Student: What is the target here? I know only that it is a cupin domain-containing protein from Alphaproteobacteria, and that the sequence shown may be one domain of it.
Target sequence: MKTLLPLACAATLSTGAAQAADVVSHGSTEAVMASQETFTGAVIYEPLLPANELNGHNTGMVTFPPGARTAWHSHPRGQTLIVTSGHGWIQERDGDRIEIRTGDTVWCPPNVEHWHGATDSSLMSHIALTYFEGDTNVTWGELVSDDEYALTK
The binder is a helical minibinder of 94 residues.
Starting design: MSELEKLVDELSKAKNNIEAEAVILKIIKALKEEGGTKETLEELEKVLKRLAKEYGIPKKRAEYVALIVKNADDPEKFKKAVQKFEDEIAGSYV

A model of the two together, with the target as the first chain:
């Protein structure tokens, strides 16, 4: 096809604003109380950026009050956590409980079951970048009991 | 016009996946609070299928709504299906 016309350049100008970065304004989505079926405590999440065909991940902000945490879960393509506030814990199945704190970046490897949440005395907030394999980015397991949560190992 | 009908109409006019996701979250809240007619739920499924093709939203969204449609006449199964849809979205961000 002979598309030698500069028409393609002119068409780009008609959609110039669409070429700029997409901004998800702070507060443009509702903060949501997470389900007690997969979370312990009053966990709040806020979707930030949904997945698309190019990025292969979504982005959310999650806030855990003291003692609150996820259930055991895993990610087929892994997850990056960026701690934005407070102090938290993360633990892989059969691993040590590790403290994470504001400014830390955490890599949760594919298909390794883990949980994360706040410590028993501090809130914790993090951004989660969670990567998709097809239409799936997470598999949920059982809630983390108080006894499991308290164990350092 | 019910709140769900208004939200499905709003979703149908979404111009990208960011707008769509924001409306989908409101739809889940409406489903939990008010439910919806089978006809409105079927329209929601159709809109999600179209948006998956146009804007790359996960195809699972329409699949979860299809489960809700299938169970629209059984209150306990409807509630569980809506909870599964919410958990999929919530869990995907955490």
């Amino acid at each position: 096809m002979k598309t030698l016309l500069p028409l393609a350049c002119a068409a780009t100008l008609s959609t110039g604003a669409a070429q700029a970065a997409d901004v998800v304004s702070h507060g443009s989505t509702e903060a949501v109380m997470a389900s007690q079926e997969t979370f312990t405590g009053a966990v709040i999440y806020e979707p930030l950026l949904p997945a698309n065909e190019l990025n292969g991940h979504n982005t959310g902000m999650v806030t855990f009050p003291p003692g609150a945490r996820t259930a055991w879960h895993s990610h087929p393509r892994g997850q990056t956590l960026i701690v934005t506030s407070g102090h938290g814990w993360i633990q892989e199945r059969d691993g040590d409980r590790i403290e994470i704190r504001t400014g830390d970046t955490v890599w949760c490897p594919p298909n390794v079951e883990h949980w994360h949440g706040a410590t028993d005395s501090s809130l914790m907030s993090h951004i989660a970048l969670t990567y998709f394999e097809g239409d799936t980015n997470v598999t949920w397991g059982e809630l983390v009991s108080d006894d499991e949560y308290a164990l350092t190992k | 016009m019910s709140e769900l009908e208004k939200l499905v109409d709003e979703l149908s006019k979404a111009k990208n996946n960011i707008e769509a996701e924001a409306v989908i979250l409101k739809i889940i809240k409406a489903l939990k609070e008010e439910g919806g007619t089978k006809e409105t739920l079927e329209e929601l499924e159709k809109v999600l299928k179209r948006l998956a093709k146009e804007y790359g939203i996960p195809k699972k969204r329409a699949e979860y709504v299809a489960l809700i449609v299938k169970n629209a006449d059984d209150p306990e199964k409807f509630k569980k299906a809506v909870q599964k849809f919410e958990d999929e979205i919530a869990g995907s961000y955490v």

Tutor: Cupins are a large family of proteins built around a barrel of β-strands. The site on this one mixes strands and loops. The strands offer Y45, P47, L49, N58, T59 and V62, among others, and around them lie loops carrying P50, A51, N52, S35, E37, D135, T136 and N137. So there are greasy and aromatic patches, exposed backbone, and acidic spots at E30, E37 and D135. Everything we discuss, structures and outcomes alike, is a computed prediction; nothing has been measured.

Student: How does the starting binder sit on that site?

Tutor: In the model, helix 2 lies along P47 and P50, with N17, I18, E21 and L25 facing them and K29 in a salt bridge with the target's E30. Helix 4 brings K59 and K60 to D135. Helix 5 and the tail after it supply Q83, A90, S92, Y93 and V94, with Y93 against P47, N58, T59 and G60.

Student: The first variant carries three substitutions: E21K and L25M in helix 2, and D87Y in helix 5. How does it do?

Tutor: The predicted effect is strongly negative, so the starting design remains the current lead. Before the change, E21 rests on the target's P50, L25 rests on P47, and D87 only grazes S35, E37, T38 and W140. Afterwards the model no longer places these residues with confidence, so the contacts can't say why. With three substitutions together, none can be blamed alone.

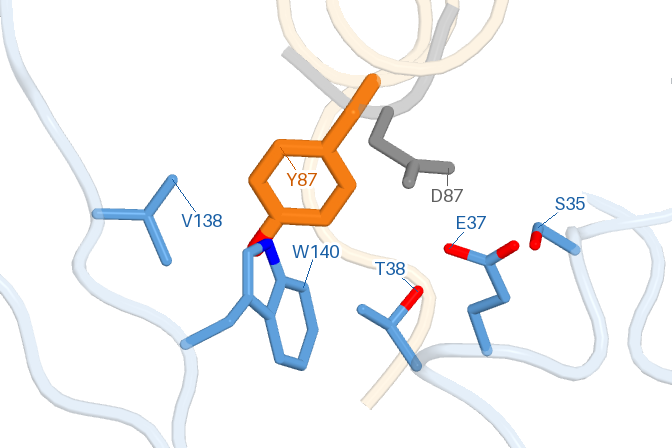
D87Y laid onto the earlier design's pose, with the old side chain in gray, the new one in orange and the target's S35, E37, T38, V138 and W140 in blue. In every panel, a dashed line is a polar contact in that particular model; a bond that most other predictions lack is treated as absent in the text.

Student: Next is a single substitution, E86S in helix 5. What does losing that charge do?

Tutor: It is predicted to be neutral, and the lead is unchanged. E86 only brushes the target's V32, and S86 has no lasting contact. The nearby Q83 loses its hydrogen bond to S35, yet the ranking hardly moves. A likely reading is that the charge at 86 contributes little.

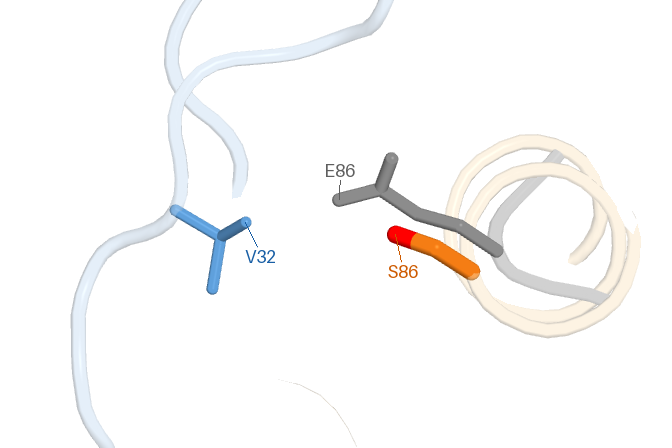
E86S beside the target's V32.

Student: And A90S, also in helix 5, where the alanine faces Y45?

Tutor: That one ranks about level with the current lead, which stays as it was. Both side chains sit against the target's Y45. They are also close in size, which probably explains why the swap costs so little.

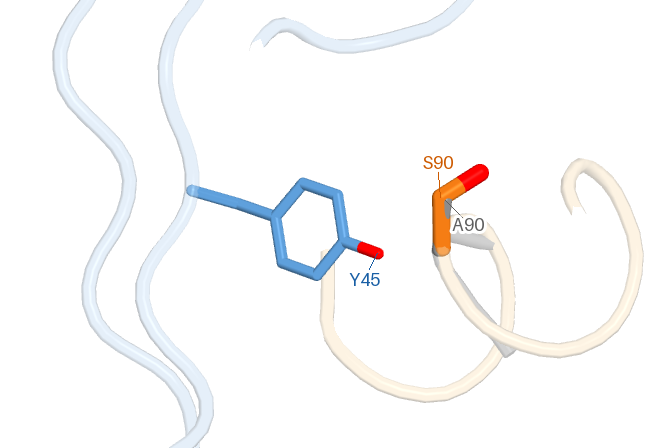
A90S beside the target's Y45.

Student: K60S in helix 4 takes a lysine away from an aspartate. Where does that leave the binder?

Tutor: It is expected to be a stronger binder, and K60S is carried into the current lead. K60 packs against D135 and hydrogen-bonds to T136; S60 keeps only the D135 contact. Elsewhere, E88 gains a hydrogen bond to N137 and D87 gains one from its backbone to W140, while the binder's E63 now sits near D135, negative beside negative. Perhaps the gains in helix 5 outweigh the lost lysine contact. As the only substitution, K60S gets the credit.

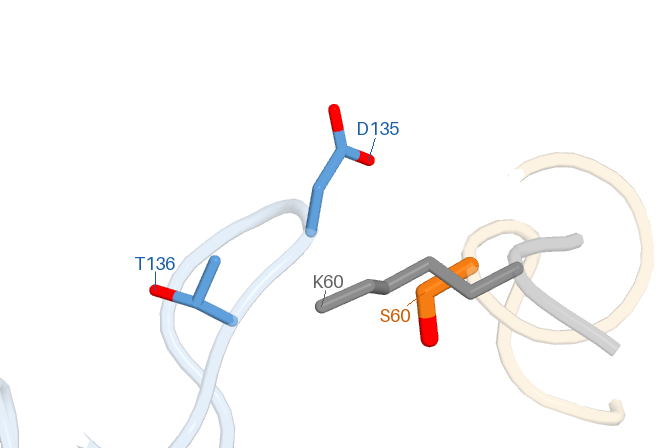
K60S beside the target's D135 and T136.

Student: Now S60K, E63K and V69K together, all in helix 4. That restores the lysine at 60 and adds two more.

Tutor: This variant ranks worse, so S60, E63 and V69 stay. K60 recovers its contacts with D135 and T136, and removing E63 ends the clash of like charges, but K63 finds no steady partner. V69 touches nothing before or after. More positive charge near D135 is evidently not enough by itself, though the trio can't be separated here.

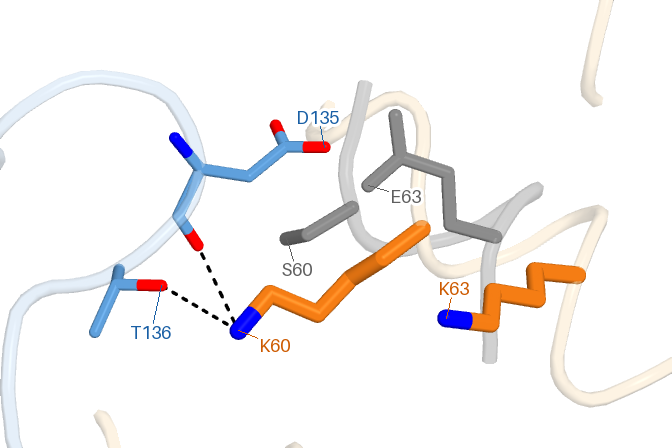
S60K and E63K beside the target's D135 and T136.

Student: In helix 2, N17F swaps a polar side chain for a large aromatic one. Does it help?

Tutor: By the model, it is less likely to bind, and N17 is kept. The asparagine side chain hydrogen-bonds to the backbone of the target's P50 and A51. F17 gives that up and spreads over L49, P50, A51 and N52. Farther away, E88 loses its bond to N137. In this background, the added greasy contact probably doesn't repay the lost polar ones.

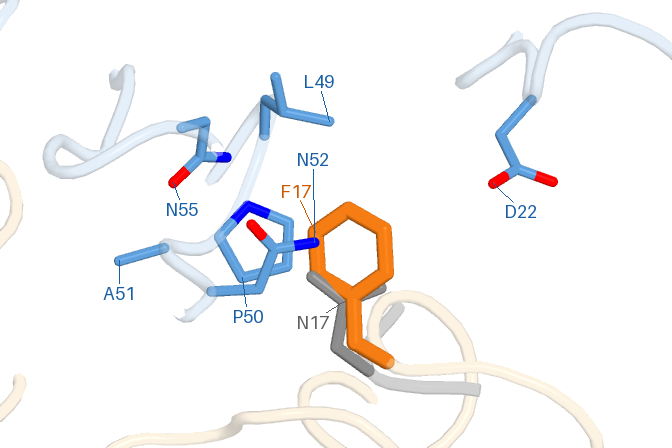
N17F beside the target's D22, L49, P50, A51, N52 and N55.

Student: What about E3K in helix 1, E63K in helix 4 and V94T in the tail, made together?

Tutor: The predicted effect is positive, and all three join the current lead. K3 touches nothing, as E3 did. K63 now packs on D135, where E63 had been a like charge. T94 keeps V94's contacts with F39, Y45 and V62, while its backbone hydrogen bond moves from Q79 to H116. Easing the repulsion at D135 is a plausible contributor, but the three aren't tested apart.

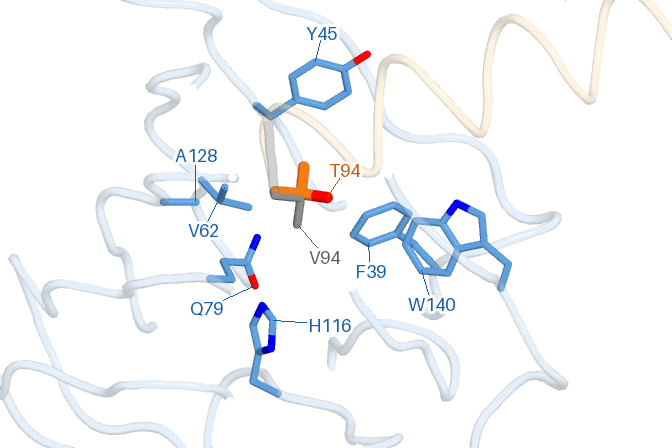
V94T beside the target's F39, Y45, V62, Q79, H116, A128 and W140.

Student: N17F returns, this time with V47I in helix 3 and K70E in helix 4. Does the new background change the answer?

Tutor: The prediction is neutral this time, and the lead is kept. F17 again covers L49, P50, A51 and N52 in place of asparagine's backbone hydrogen bonds. Positions 47 and 70 have no steady contact with either residue. K63 picks up a salt bridge with D135. The aromatic may roughly balance the lost polar contacts here, but its companions could also matter.

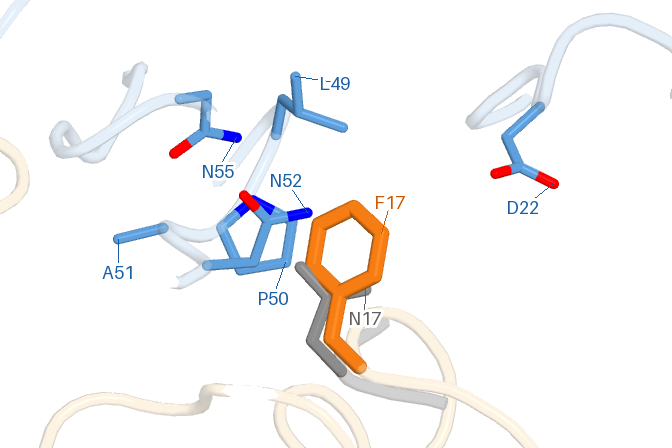
N17F in this variant, beside the target's D22, L49, P50, A51, N52 and N55.

Student: Position 86 comes up again, with E86L alone. Serine was tolerated there, so is leucine?

Tutor: No: it is predicted to be strongly deleterious, and E86 stays. The direct contacts explain little, since E86 only skims S35 and L86 holds nothing. The wider interface shifts, however: S60 and K63 lose D135 while K59 picks it up, and N17 lets go of N52. Since serine was neutral, the trouble is probably the greasy leucine itself rather than the missing charge.

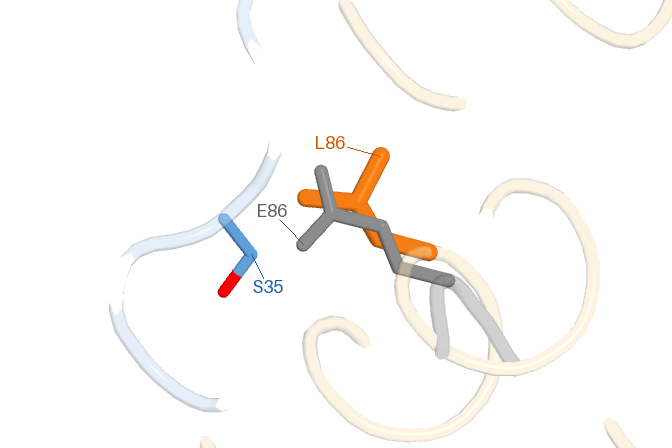
E86L beside the target's S35.

Student: Then N17V and L25Y in helix 2, with K63H in helix 4?

Tutor: That combination ranks far worse, leaving the lead alone. V17 keeps P50 but loses the hydrogen bonds to the backbone of P50 and A51 and the contact with N52. Y25 still reaches P47 and adds V32. H63 loses D135. Valine is too small to cover what phenylalanine does and can't replace asparagine's polar bonds, which may be part of the cost, but the blame is shared among three.

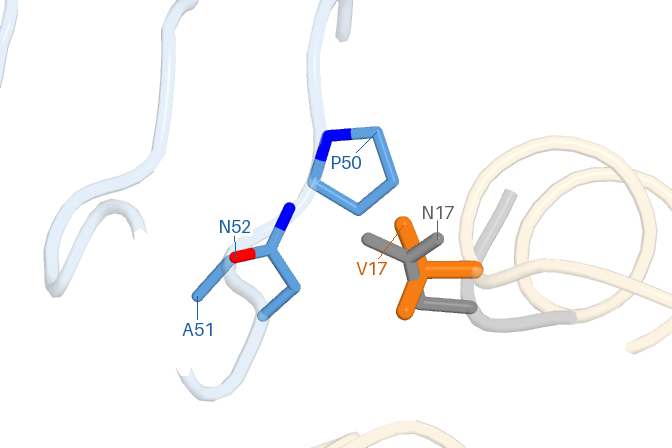
N17V beside the target's P50, A51 and N52.

Student: Another mix: N17H, S60G and A90I.

Tutor: It is expected to be a weaker binder, so none of the three is carried forward. H17 keeps a hydrogen bond to the backbone of P50 and gains one to N52, but loses the one to A51. G60 merely skims D135, where S60 had packed. I90 adds F39 to the Y45 contact. The lost side chain at 60 is one possible cause; the contacts don't single it out.

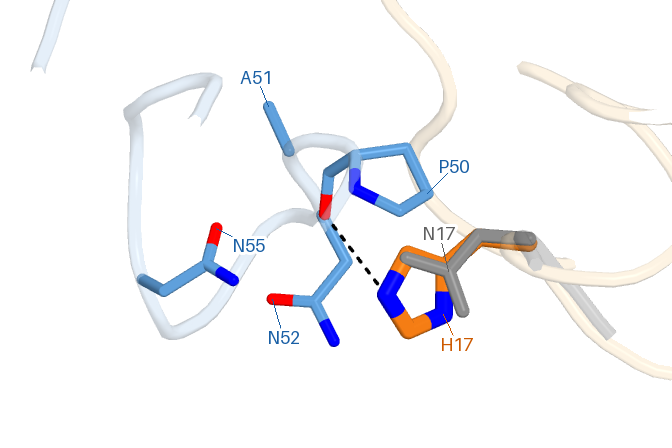
N17H beside the target's P50, A51, N52 and N55.

Student: What if helix 5 is stripped back, with S92G and Y93G, alongside E21L in helix 2?

Tutor: The variant is far less likely to bind, by the model, and the lead holds. S92 had touched N58, F132 and T130, and Y93 had covered Y45, P47, N58, T59 and G60. With glycines there, and leucine in place of the E21 that rested on P50, the model finds no confident placement for any of the three. Losing the broad tyrosine is a natural suspect, though E21L and S92G changed too.

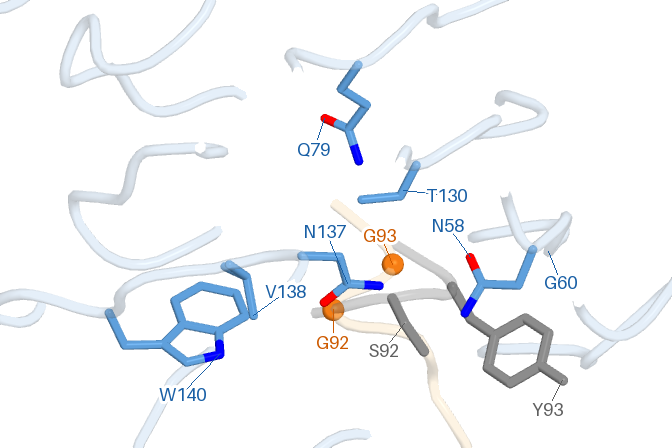
Y93G and S92G beside the target's N58, G60, Q79, T130, N137, V138 and W140.

Student: N17F once more, now with L25I and I28V, all in helix 2.

Tutor: This time the predicted effect is positive, and F17, I25 and V28 enter the current lead. F17 lies over L49, P50, A51 and N52, I25 still rests on P47 as L25 did, and residue 28 touches nothing either way. Y93 also reaches P50. The aromatic may pay off once its helix is repacked around it, but no variant tests that directly.

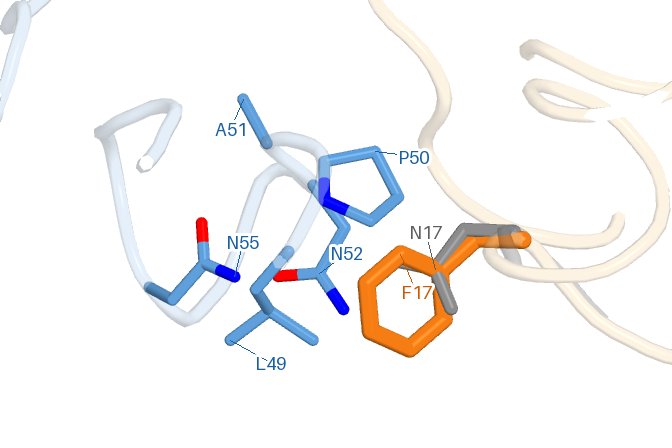
N17F in this variant, beside the target's L49, P50, A51, N52 and N55.

Student: Next, R61P in helix 4 with E86L and E88N in helix 5.

Tutor: It ranks far worse, and the lead stands. E88 packs on T136, and its side chain hydrogen-bonds to the backbone of N137; N88, which is shorter, holds neither. K63 also loses D135. E86L was already harmful alone, and proline tends to disrupt a helix, so the loss at 88 can't carry all the blame.

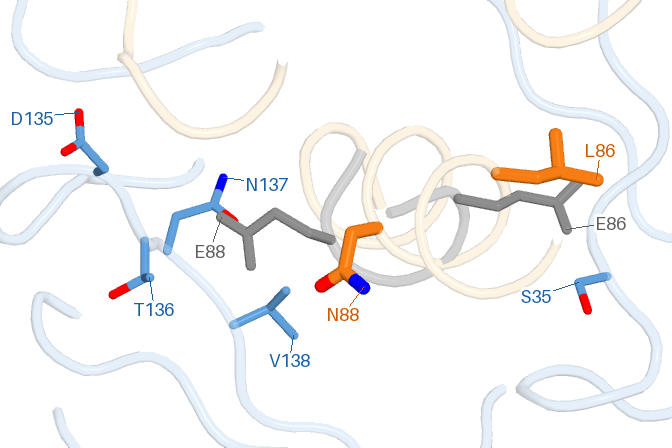
E88N and E86L beside the target's S35, D135, T136, N137 and V138.

Student: And F17T with E88D and G91S? Aspartate at least keeps the charge.

Tutor: The model predicts a much weaker binder, so F17, E88 and G91 remain. T17 bonds to the backbone of A51 but no longer touches L49. D88 loses both T136 and N137 despite its charge, probably because it is shorter. S91 gains W140, which doesn't rescue the variant. The three effects are tangled together.

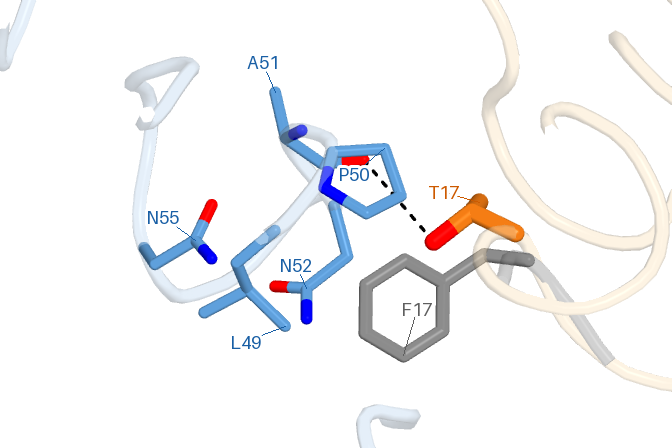
F17T beside the target's L49, P50, A51, N52 and N55.

Student: How about E88G and A90I, with T94V putting the original valine back?

Tutor: Strongly deleterious, according to the prediction, and the lead is untouched. G88 has no side chain to hold T136 and N137. I90 adds V32 to Y45. V94 keeps F39 but trades Y45 and V62 for W140, and its backbone bond moves from H116 back to Q79. The bare glycine is a reasonable suspect, though not an isolated one.

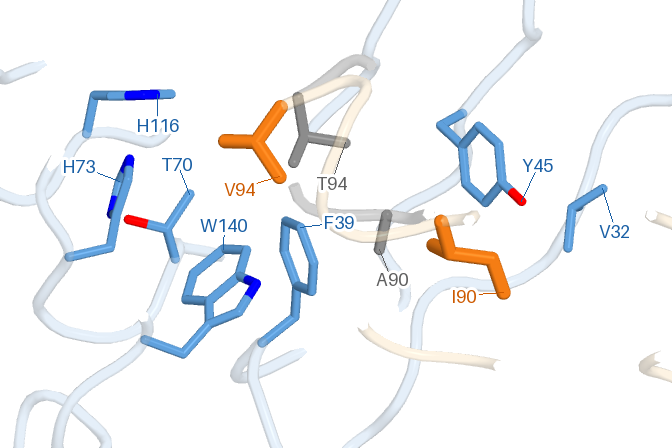
T94V and A90I beside the target's V32, F39, Y45, T70, H73, H116 and W140.

Student: And E86R, E88Y and S92V, all in helix 5?

Tutor: This also ranks far worse, and the lead keeps its residues. Y88 bonds to the backbone of D135 instead of N137 and loses T136. V92 packs on F132 and N137, but it has no hydroxyl to make the side-chain bond S92 had with N137. R86 only grazes M33. Lost polar contacts around N137 may contribute, with no single change isolated.

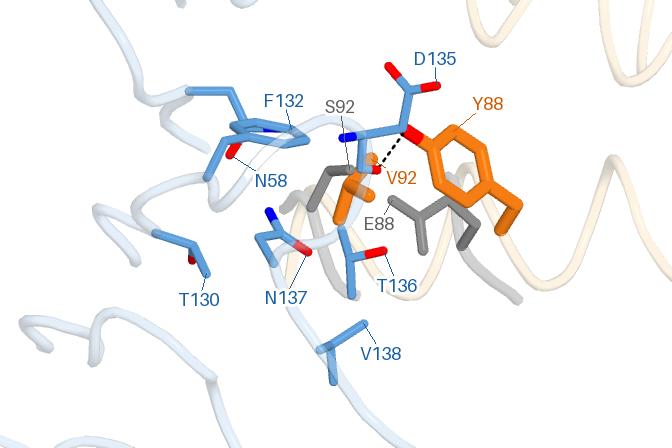
S92V and E88Y beside the target's N58, T130, F132, D135, T136, N137 and V138.

Student: So which design comes out on top?

Tutor: The lead set by N17F, L25I and I28V. Relative to the start, it also carries E3K, K60S, E63K and V94T, and it is predicted to be a far stronger binder, with a confident interface.
Final design: MSKLEKLVDELSKAKNFIEAEAVIIKIVKALKEEGGTKETLEELEKVLKRLAKEYGIPKSRAKYVALIVKNADDPEKFKKAVQKFEDEIAGSYT

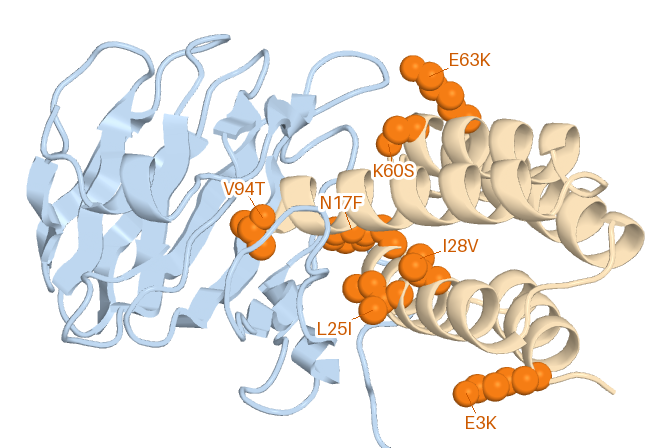
The whole final complex, with the target in pale blue, the binder in pale orange and the side chains that differ from the start as orange spheres.

Student: What does this target want from a binder, then?

Tutor: Start with helix 2. The predictions favor a greasy residue at 25 against P47, and at 17 either asparagine, bonding to the backbone of P50 and A51, or phenylalanine, covering L49 to N52. Phenylalanine ranks worse alone, level in one mix and better only beside L25I and I28V, so treat it as dependent on its surroundings. Valine, histidine and threonine at 17 appear only in losing mixes.

Near D135, serine at 60 beats lysine in a clean comparison. Lysine at 63 suits the acidic spot better than glutamate on charge grounds, but it appears in one worse mix and one better one.

In helix 5, keep glutamate at 88 for T136 and N137: asparagine, aspartate, glycine and tyrosine all lose those contacts, always in company. Keep a small residue at 90 facing Y45, since alanine and serine rank alike while isoleucine appears only in losing mixes. Serine at 92 and the broad tyrosine at 93 look worth keeping too, though neither is tested alone. At 94, valine and threonine both reach the greasy pocket of F39, Y45 and V62, and threonine is in the best design.

Finally, avoid leucine at 86, which is harmful even alone, whereas serine is tolerated. E21 and K29, facing P50 and E30, are sensible to leave: the two variants that change E21 both lose their confident pose, among other substitutions, and K29 is never varied.